The target is 50S ribosomal protein L13 from a Candidatus Woesearchaeota archaeon.

Target sequence: MTERIIDAKEALVGRLATVVAKAALLGDTIKIINCEQAVVSGTKQHILQRAVQYYQRGIHTKGPFVSRLPDRYVRRIIRGMLPHKQPKGIAAYRRIMCYMGIPEDLKTKTIENISEAHVSKLRGTGYLTIQEICTSLGGKR

Starting binder sequence: QNLSALDYIPFGHLKWVVYEYEGYIPEIEDIEPSEEGMEQLLSLLSEDIRKDYFEFIKEVFPDQ

Structure prediction before any mutation:
Amino acid sequence: MTERIIDAKEALVGRLATVVAKAALLGDTIKIINCEQAVVSGTKQHILQRAVQYYQRGIHTKGPFVSRLPDRYVRRIIRGMLPHKQPKGIAAYRRIMCYMGIPEDLKTKTIENISEAHVSKLRGTGYLTIQEICTSLGGKR
Amino acid sequence: QNLSALDYIPFGHLKWVVYEYEGYIPEIEDIEPSEEGMEQLLSLLSEDIRKDYFEFIKEVFPDQ
């Protein structure tokens, strides 16, 4: 079991989520920082349509809207990579923590970048940051 | 038929790739995490996008 601090800045969230989901299933504790600076590829229309569906499908038990915080959006994308209805998937999901910016206690630790998720891997589609998505849906930072 | 916990991850990533290139398609939310579900999702993608998907999955799961 290893604690890993991963920087989401300029990371394609789908690729990042896949790497993180694997590590968490294998027993690592994952802390993802700068989640608001991760990116989602696609046209603006596609990106926002998916984000709306995520928030609408998850909110009816607690009021009209789920929190639109970037860290929660990223963590939920990672859940989509996990068998979250199974004991192993539930345990892995609990090992994943997401943060906006950099928590003070993590600034002194070794921070990893996931090169296979870097935005330079994008194949000619557009992208939005998680911050831009959450702002467009009326959420706060 | 049921995917192992680690095999579930390629399925989830493939759904995300479909959203990236094809947008939101309500019918794919009901596709089960199975070999048949994988084939259904792959059928929605061009050959070039399938190649990128498998190259990335090979990087993350090199023994598969």
């Amino acid at each position: 079991m290893t604690e890993r601090i991963i920087d989401a800045k300029e990371a394609l969230v789908g690729r990042l989520a896949t790497v993180v989901a694997k590590a968490a299933l294998l027993g690592d504790t994952i802390k993802i920082i700068n989640c608001e600076q991760a990116v989602v590829s696609g046209t603006k229309q596609h990106i926002l349509q998916r984000a709306v569906q995520y928030y609408q499908r998850g909110i009816h038990t607690k009021g009209p809207f789920v929190s639109r915080l970037p860290d929660r959006y990223v963590r939920r994308i990672i859940r989509g990579m996990l068998p979250h209805k199974q004991p192993k998937g539930i345990a892995a999901y609990r090992r994943i923590m997401c943060y906006m910016g950099i928590p003070e206690d993590l600034k002194t630790k070794t921070i990893e970048n996931i090169s296979e998720a870097h935005v330079s891997k994008l194949r000619g589609t557009g992208y939005l940051t998680i911050q831009e998505i959450c702002t467009s849906l009326g959420g706060k930072r | 038929q049921n995917l192992s916990a680690l095999d579930y991850i390629p399925f989830g990533h493939l759904k995300w790739v479909v959203y990236e290139y094809e947008g939101y398609i309500p019918e794919i939310e009901d596709i089960e995490p199975s070999e048949e579900g994988m084939e259904q999702l792959l059928s929605l993608l061009s050959e070039d996008i399938r190649k990128d998907y498998f190259e990335f999955i090979k990087e993350v799961f090199p023994d598969q």

All structures and binding effects described here are computed predictions, not measurements.

## Variant 1: A5I

A5I enlarges a residue in the binder's first helix that rests against target L25 and K88. With this substitution in place, the binder is predicted to bind about as well as before, and the parent sequence is retained. I5 keeps both contacts and reaches target P83, but the extra nonpolar surface apparently adds little.

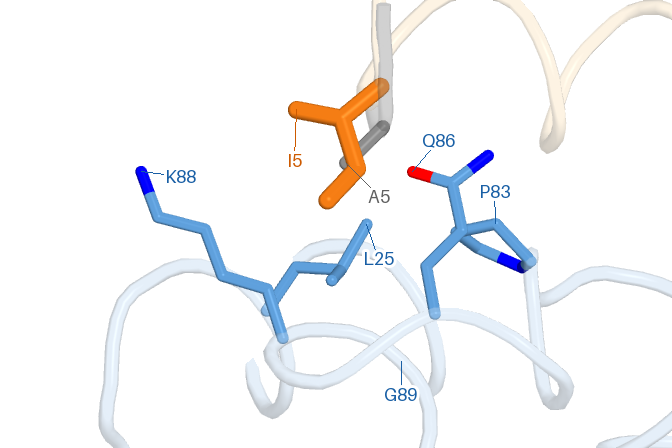
The A5I site, with the old side chain in gray, the new in orange, and target L25, P83, Q86, K88 and G89 in blue. In every panel, a dashed line is a polar contact in that particular model; the description keeps to bonds found in a majority of the models.

## Variant 2: G12Q

G12Q adds a side chain where the binder's first helix only grazes target G80 and M81. The computed verdict is a gain, and this variant becomes the parent sequence. Q12 hydrogen-bonds to the backbone of G80 and lies against M81. It probably fills space that glycine leaves empty, and glutamine also suits a helix better.

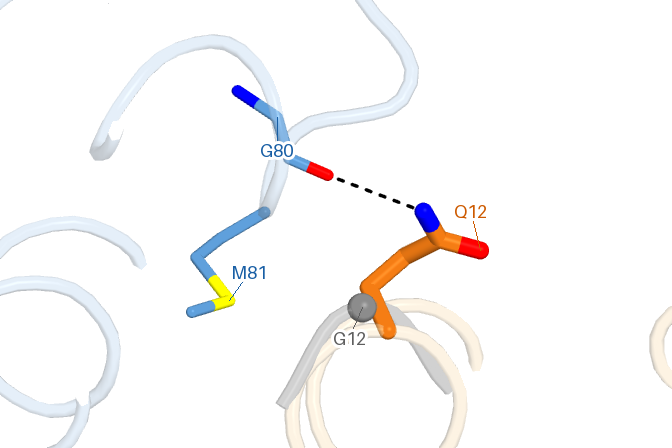
G12Q beside target G80 and M81.

## Variant 3: I9W, G23H

Binder I9 nestles among target T18, A21, K22, L25 and M81, while binder G23, in a loop, makes a backbone hydrogen bond to target H46. Against the target, the I9W/G23H form is predicted to perform far worse than the parent sequence. No reliable bound arrangement emerges. Tryptophan may overfill the site, or the loop may need glycine's flexibility; the two effects cannot be separated.

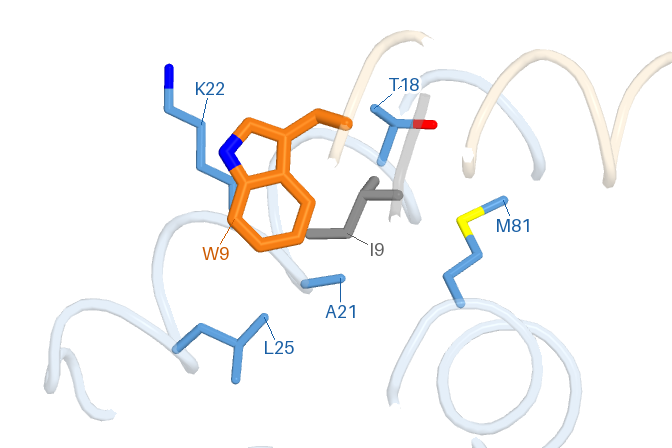
The I9W site with target T18, A21, K22, L25 and M81.

## Variant 4: F56K

F56K replaces a ring in the binder's fourth helix that lies across target R15, T18, V19 and E116. With lysine in place, predicted binding is much weaker, and the binder cannot be placed with confidence. The ring likely supplies essential nonpolar packing, which a flexible, charged side chain cannot replace even with acidic E116 nearby.

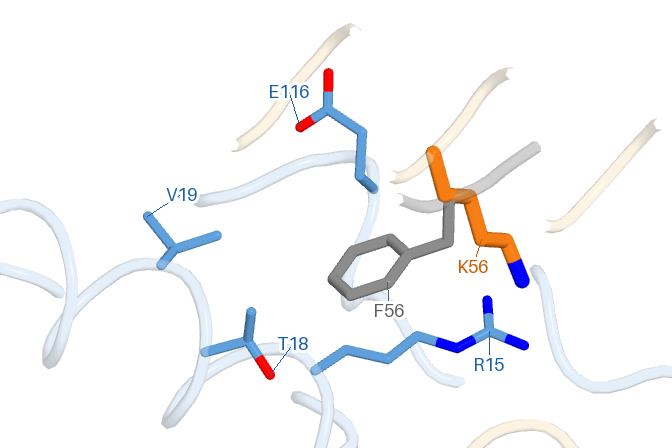
The F56K site with target R15, T18, V19 and E116.

## Variant 5: Y8I, Y24P, F56Q

Three binder aromatics change: Y8, which covers target M81, L82 and P83; Y24, which leans on target Q53; and F56 again. The prediction is a large loss. I8 retains only P83, P24 shifts to target H46 and Q49, and Q56 hydrogen-bonds to R15 but gives up the ring's other partners. Binder Q12 and H13 also lose their hydrogen bonds to the target backbone. The result fits a need for nonpolar bulk at position 56, although any of the substitutions could contribute.

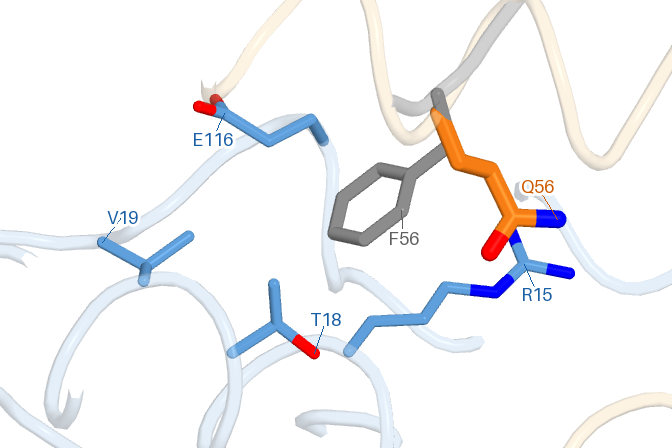
F56Q with target R15, T18, V19 and E116.

## Variant 6: I9V, E22R, I49M

This variant shortens the well-surrounded binder I9 and replaces binder E22 and I49, which merely brush target H46 and R123, respectively. It is expected to perform on a par with the parent sequence and is not kept. V9 contacts only target T18 and A21, R22 remains marginal, and M49 has no stable partner. Position 9 seems to tolerate a smaller branched residue, at least in this combination.

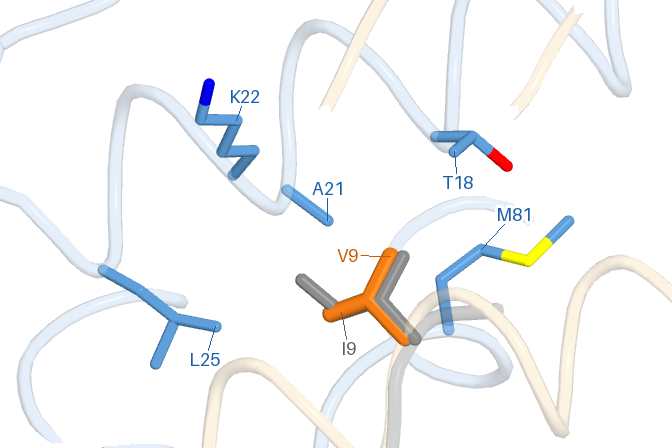
I9V with target T18, A21, K22, L25 and M81.

## Variant 7: Y24P, D52Q, V60R

In the parent sequence, Y24 touches target Q53, D52 forms a salt bridge with target R15 and contacts R123, and V60 meets target V19 while its backbone hydrogen-bonds to K22. With all three replaced, the binder is predicted to bind far less well. R60 keeps its contacts and adds a salt bridge to target E116, but Q52 loses the one to R15, and P24 trades Q53 for H46. The lost charge pair or a proline-stiffened loop could explain the decline.

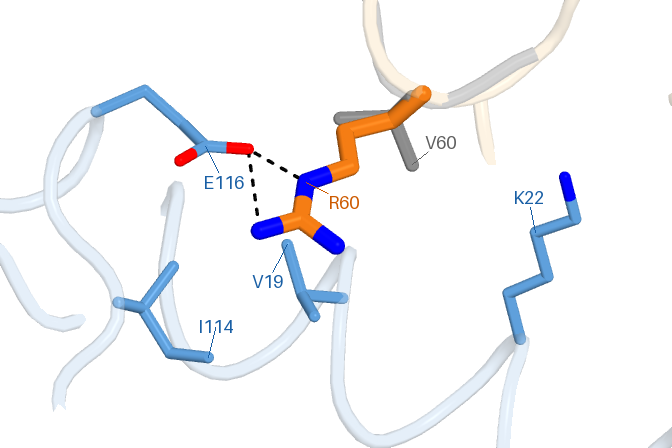
V60R with target V19, K22, I114 and E116.

## Variant 8: H13Y

Binder H13, in the first helix, hydrogen-bonds to target T18 and the G14 backbone and rests on R15. The computed verdict on H13Y is neutral, so the parent sequence stands. Y13 lies against target G14, R15 and M81 and hydrogen-bonds to R15. Broader packing and the new bond plausibly offset the bonds surrendered.

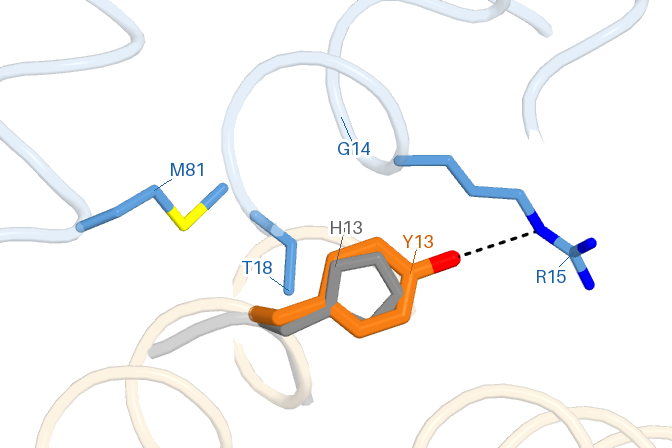
H13Y with target G14, R15, T18 and M81.

## Variant 9: E20D, E29F, D52H

Three binder acids change: E20, hydrogen-bonded to target S41; E29, which has no persistent partner in this parent sequence; and D52, paired with target R15. The resulting form performs worse in the prediction. D20 keeps S41 and gains a salt bridge to target R50, F29 meets target Y54 and R57, and H52 hydrogen-bonds to R15, R123 and the K121 backbone. These added contacts do not explain the loss, though removing negative charge near target arginines might.

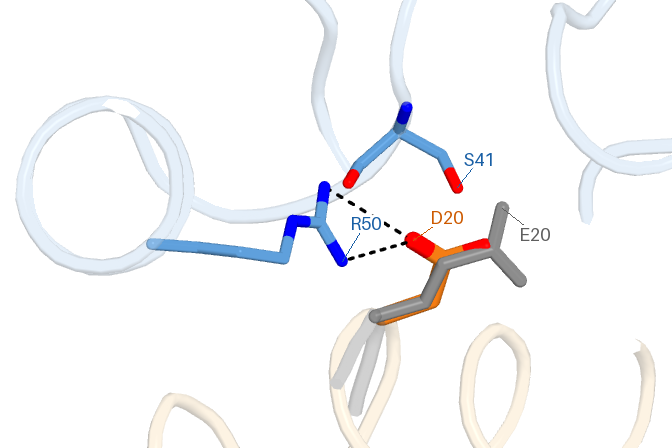
E20D with target S41 and R50.

## Variant 10: D7Q, H13Y, E22L

H13Y, at the contact with target G14, R15 and T18, is now combined with substitutions at binder D7, which has no lasting target contact, and E22, which skims target H46. With these in place, the binder is predicted to bind better, and all three enter the parent sequence. Y13 makes the same contacts as in variant 8, while Q7 and L22 remain largely uninvolved. Because H13Y alone is neutral, the gain presumably requires one or both of the others, perhaps through helix stability; the contacts do not account for it.

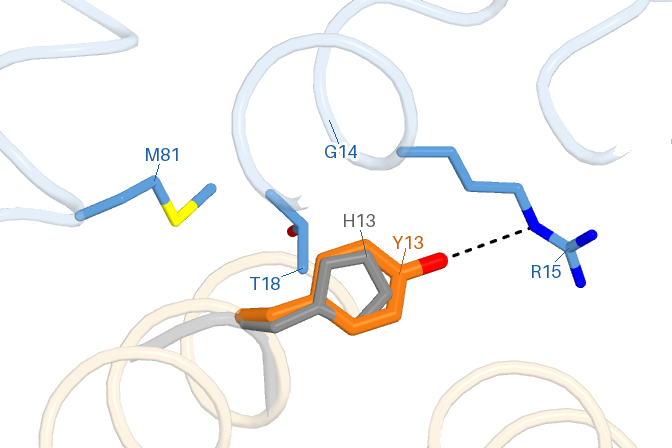
H13Y in this combination, with target G14, R15, T18 and M81.

## Variant 11: Y8W, F61S

Binder Y8 covers target M81, L82 and P83, and binder F61, just past the fourth helix, presses on target K22. Replacing both gives a large computed loss. W8 hydrogen-bonds to the L82 backbone, but it and binder I9 lose M81, while S61 scarcely reaches K22. Poorer nonpolar coverage at either site could be responsible.

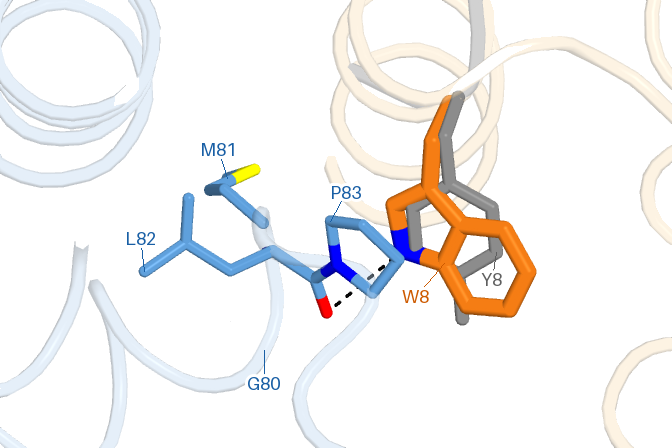
Y8W with target G80, M81, L82 and P83.

## Variant 12: Y24T, V60F

This variant shrinks binder Y24, next to target Q53, and enlarges binder V60, next to target V19 and K22. Against the target, it is expected to perform worse than the parent sequence. T24 makes only glancing contacts, whereas F60 keeps valine's partners and adds target E116. Threonine may suit the loop poorly or phenylalanine may crowd its site, but neither is tested alone.

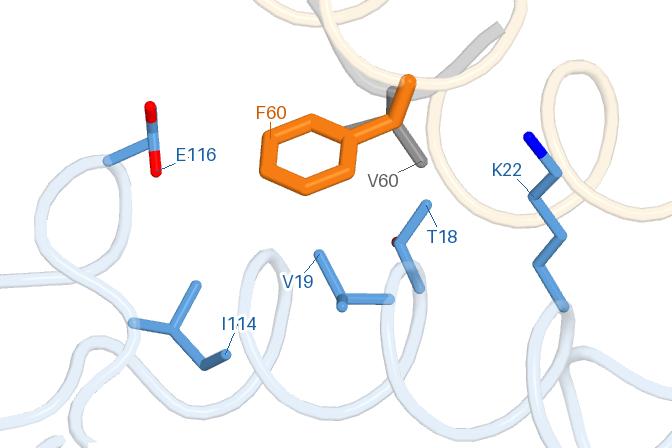
V60F with target T18, V19, K22, I114 and E116.

## Variant 13: Y13G, E20Q, D52E

Binder Y13 lies against target G14, R15 and M81, E20 hydrogen-bonds to target S41, and D52 now forms salt bridges with both target R15 and R123. With all three changed, modelled binding is much weaker. G13 hardly touches the target, Q20 keeps S41 and adds a hydrogen bond to T125, and E52 retains only R15. Glycine probably leaves a cavity and loosens the helix, although the other substitutions may share the cost.

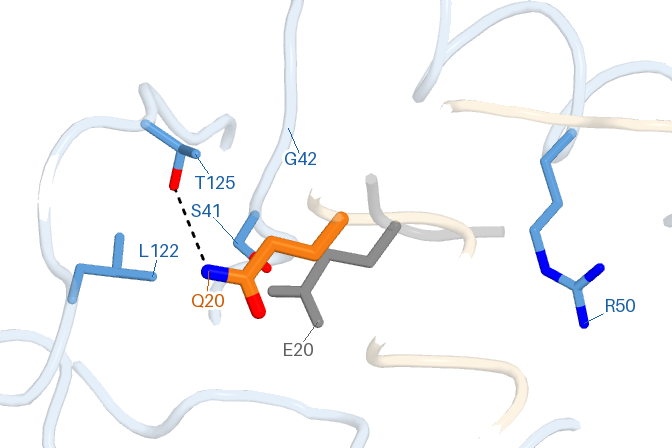
E20Q with target S41, G42, R50, L122 and T125.

## Variant 14: Y19S, E59Q

Binder Y19 rests on target R50, and binder E59 sits at the fringe of target E116. The predicted effect of replacing both is neutral, and the parent sequence is unchanged. S19 hydrogen-bonds to R50, and Q59 settles against E116 without a like charge. Either these positions are permissive or their effects cancel.

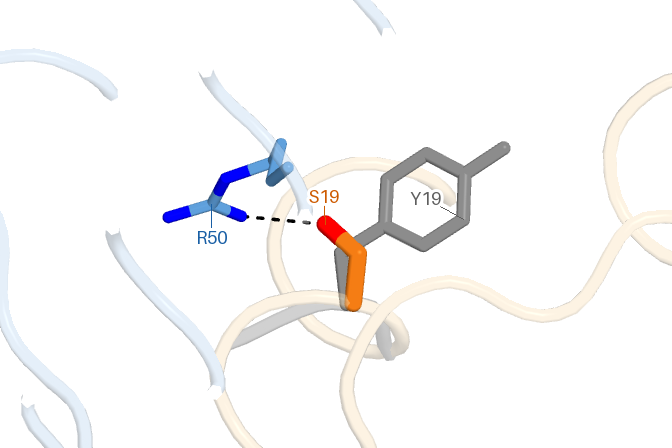
Y19S beside target R50.

## Variant 15: Y24L

Y24L removes the binder ring that leans on target Q53. This form is computed to perform about as well as the parent sequence and is not adopted. L24 only brushes target Q49 and Q53, suggesting that tyrosine's contact contributes little and that its loss alone does not explain the earlier declines.

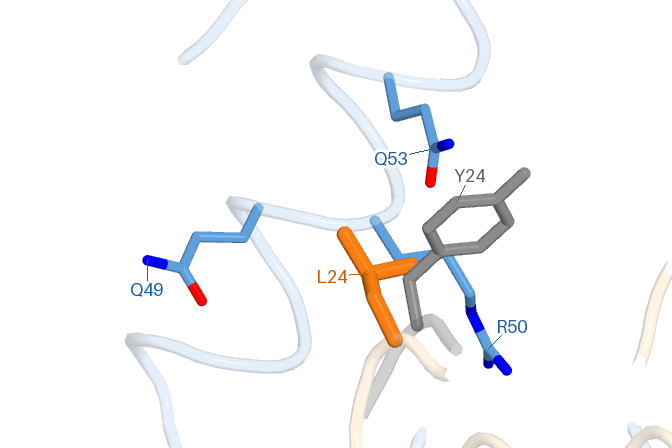
Y24L with target Q49, R50 and Q53.

## Variant 16: P10Q, Y24W

Binder P10, within the first helix, has no steady partner on the target, while Y24 contacts target Q53. With both substitutions in place, the binder is predicted to bind better, and both are kept. W24 spans target Q49 and Q53, and Q10 still makes no stable contact. The larger ring may add useful packing and removing proline may steady the helix, but neither can be credited individually.

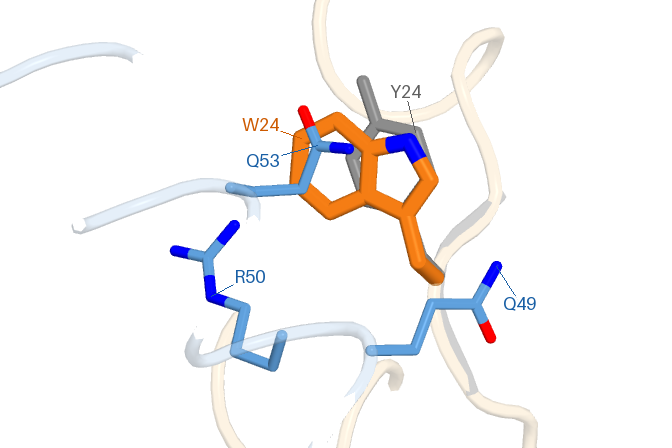
Y24W with target Q49, R50 and Q53.

## The resulting design

Variant 16 is the best overall, carrying D7Q, P10Q, G12Q, H13Y, E22L and Y24W. Its interface is modelled with confidence, and its predicted binding is far better than that of the starting design.

Final binder sequence: QNLSALQYIQFQYLKWVVYEYLGWIPEIEDIEPSEEGMEQLLSLLSEDIRKDYFEFIKEVFPDQ

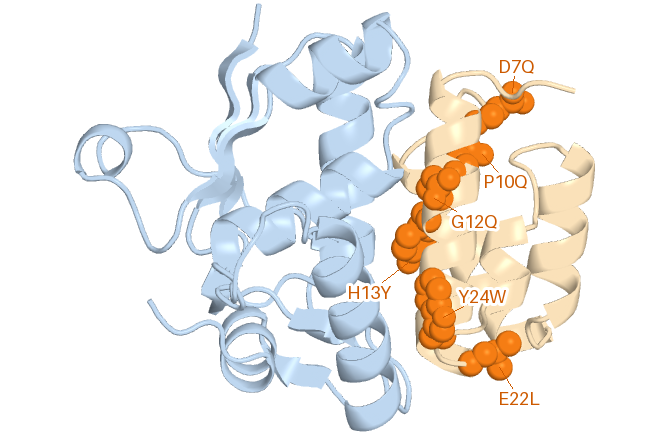
The final complex, with the target in pale blue, the binder in pale orange, and side chains that differ from the start as orange spheres.

The predictions favor a first helix that covers the target around T18 and M81, using tyrosine at binder position 8, a branched aliphatic residue at 9, glutamine at 12, and tyrosine or histidine at 13. Binder W16, never varied, extends this surface across target V13, G14, V40, I77 and M81. In and just beyond the fourth helix, they favor F56 against target R15, T18 and V19, supported by V60 and F61, with acidic D52 beside R15. At the periphery, binder E20 hydrogen-bonds to target S41, and position 24 accepts large hydrophobic side chains.

The clearest change to avoid is a charged or polar replacement for binder F56. Tryptophan at 9, glycine at 13, proline at 24, serine at 61 and replacements for Y8 or D52 also warrant caution, although each appears only alongside other substitutions. Extra contacts or salt bridges do not reliably improve predicted binding, and the established nonpolar packing appears to matter more.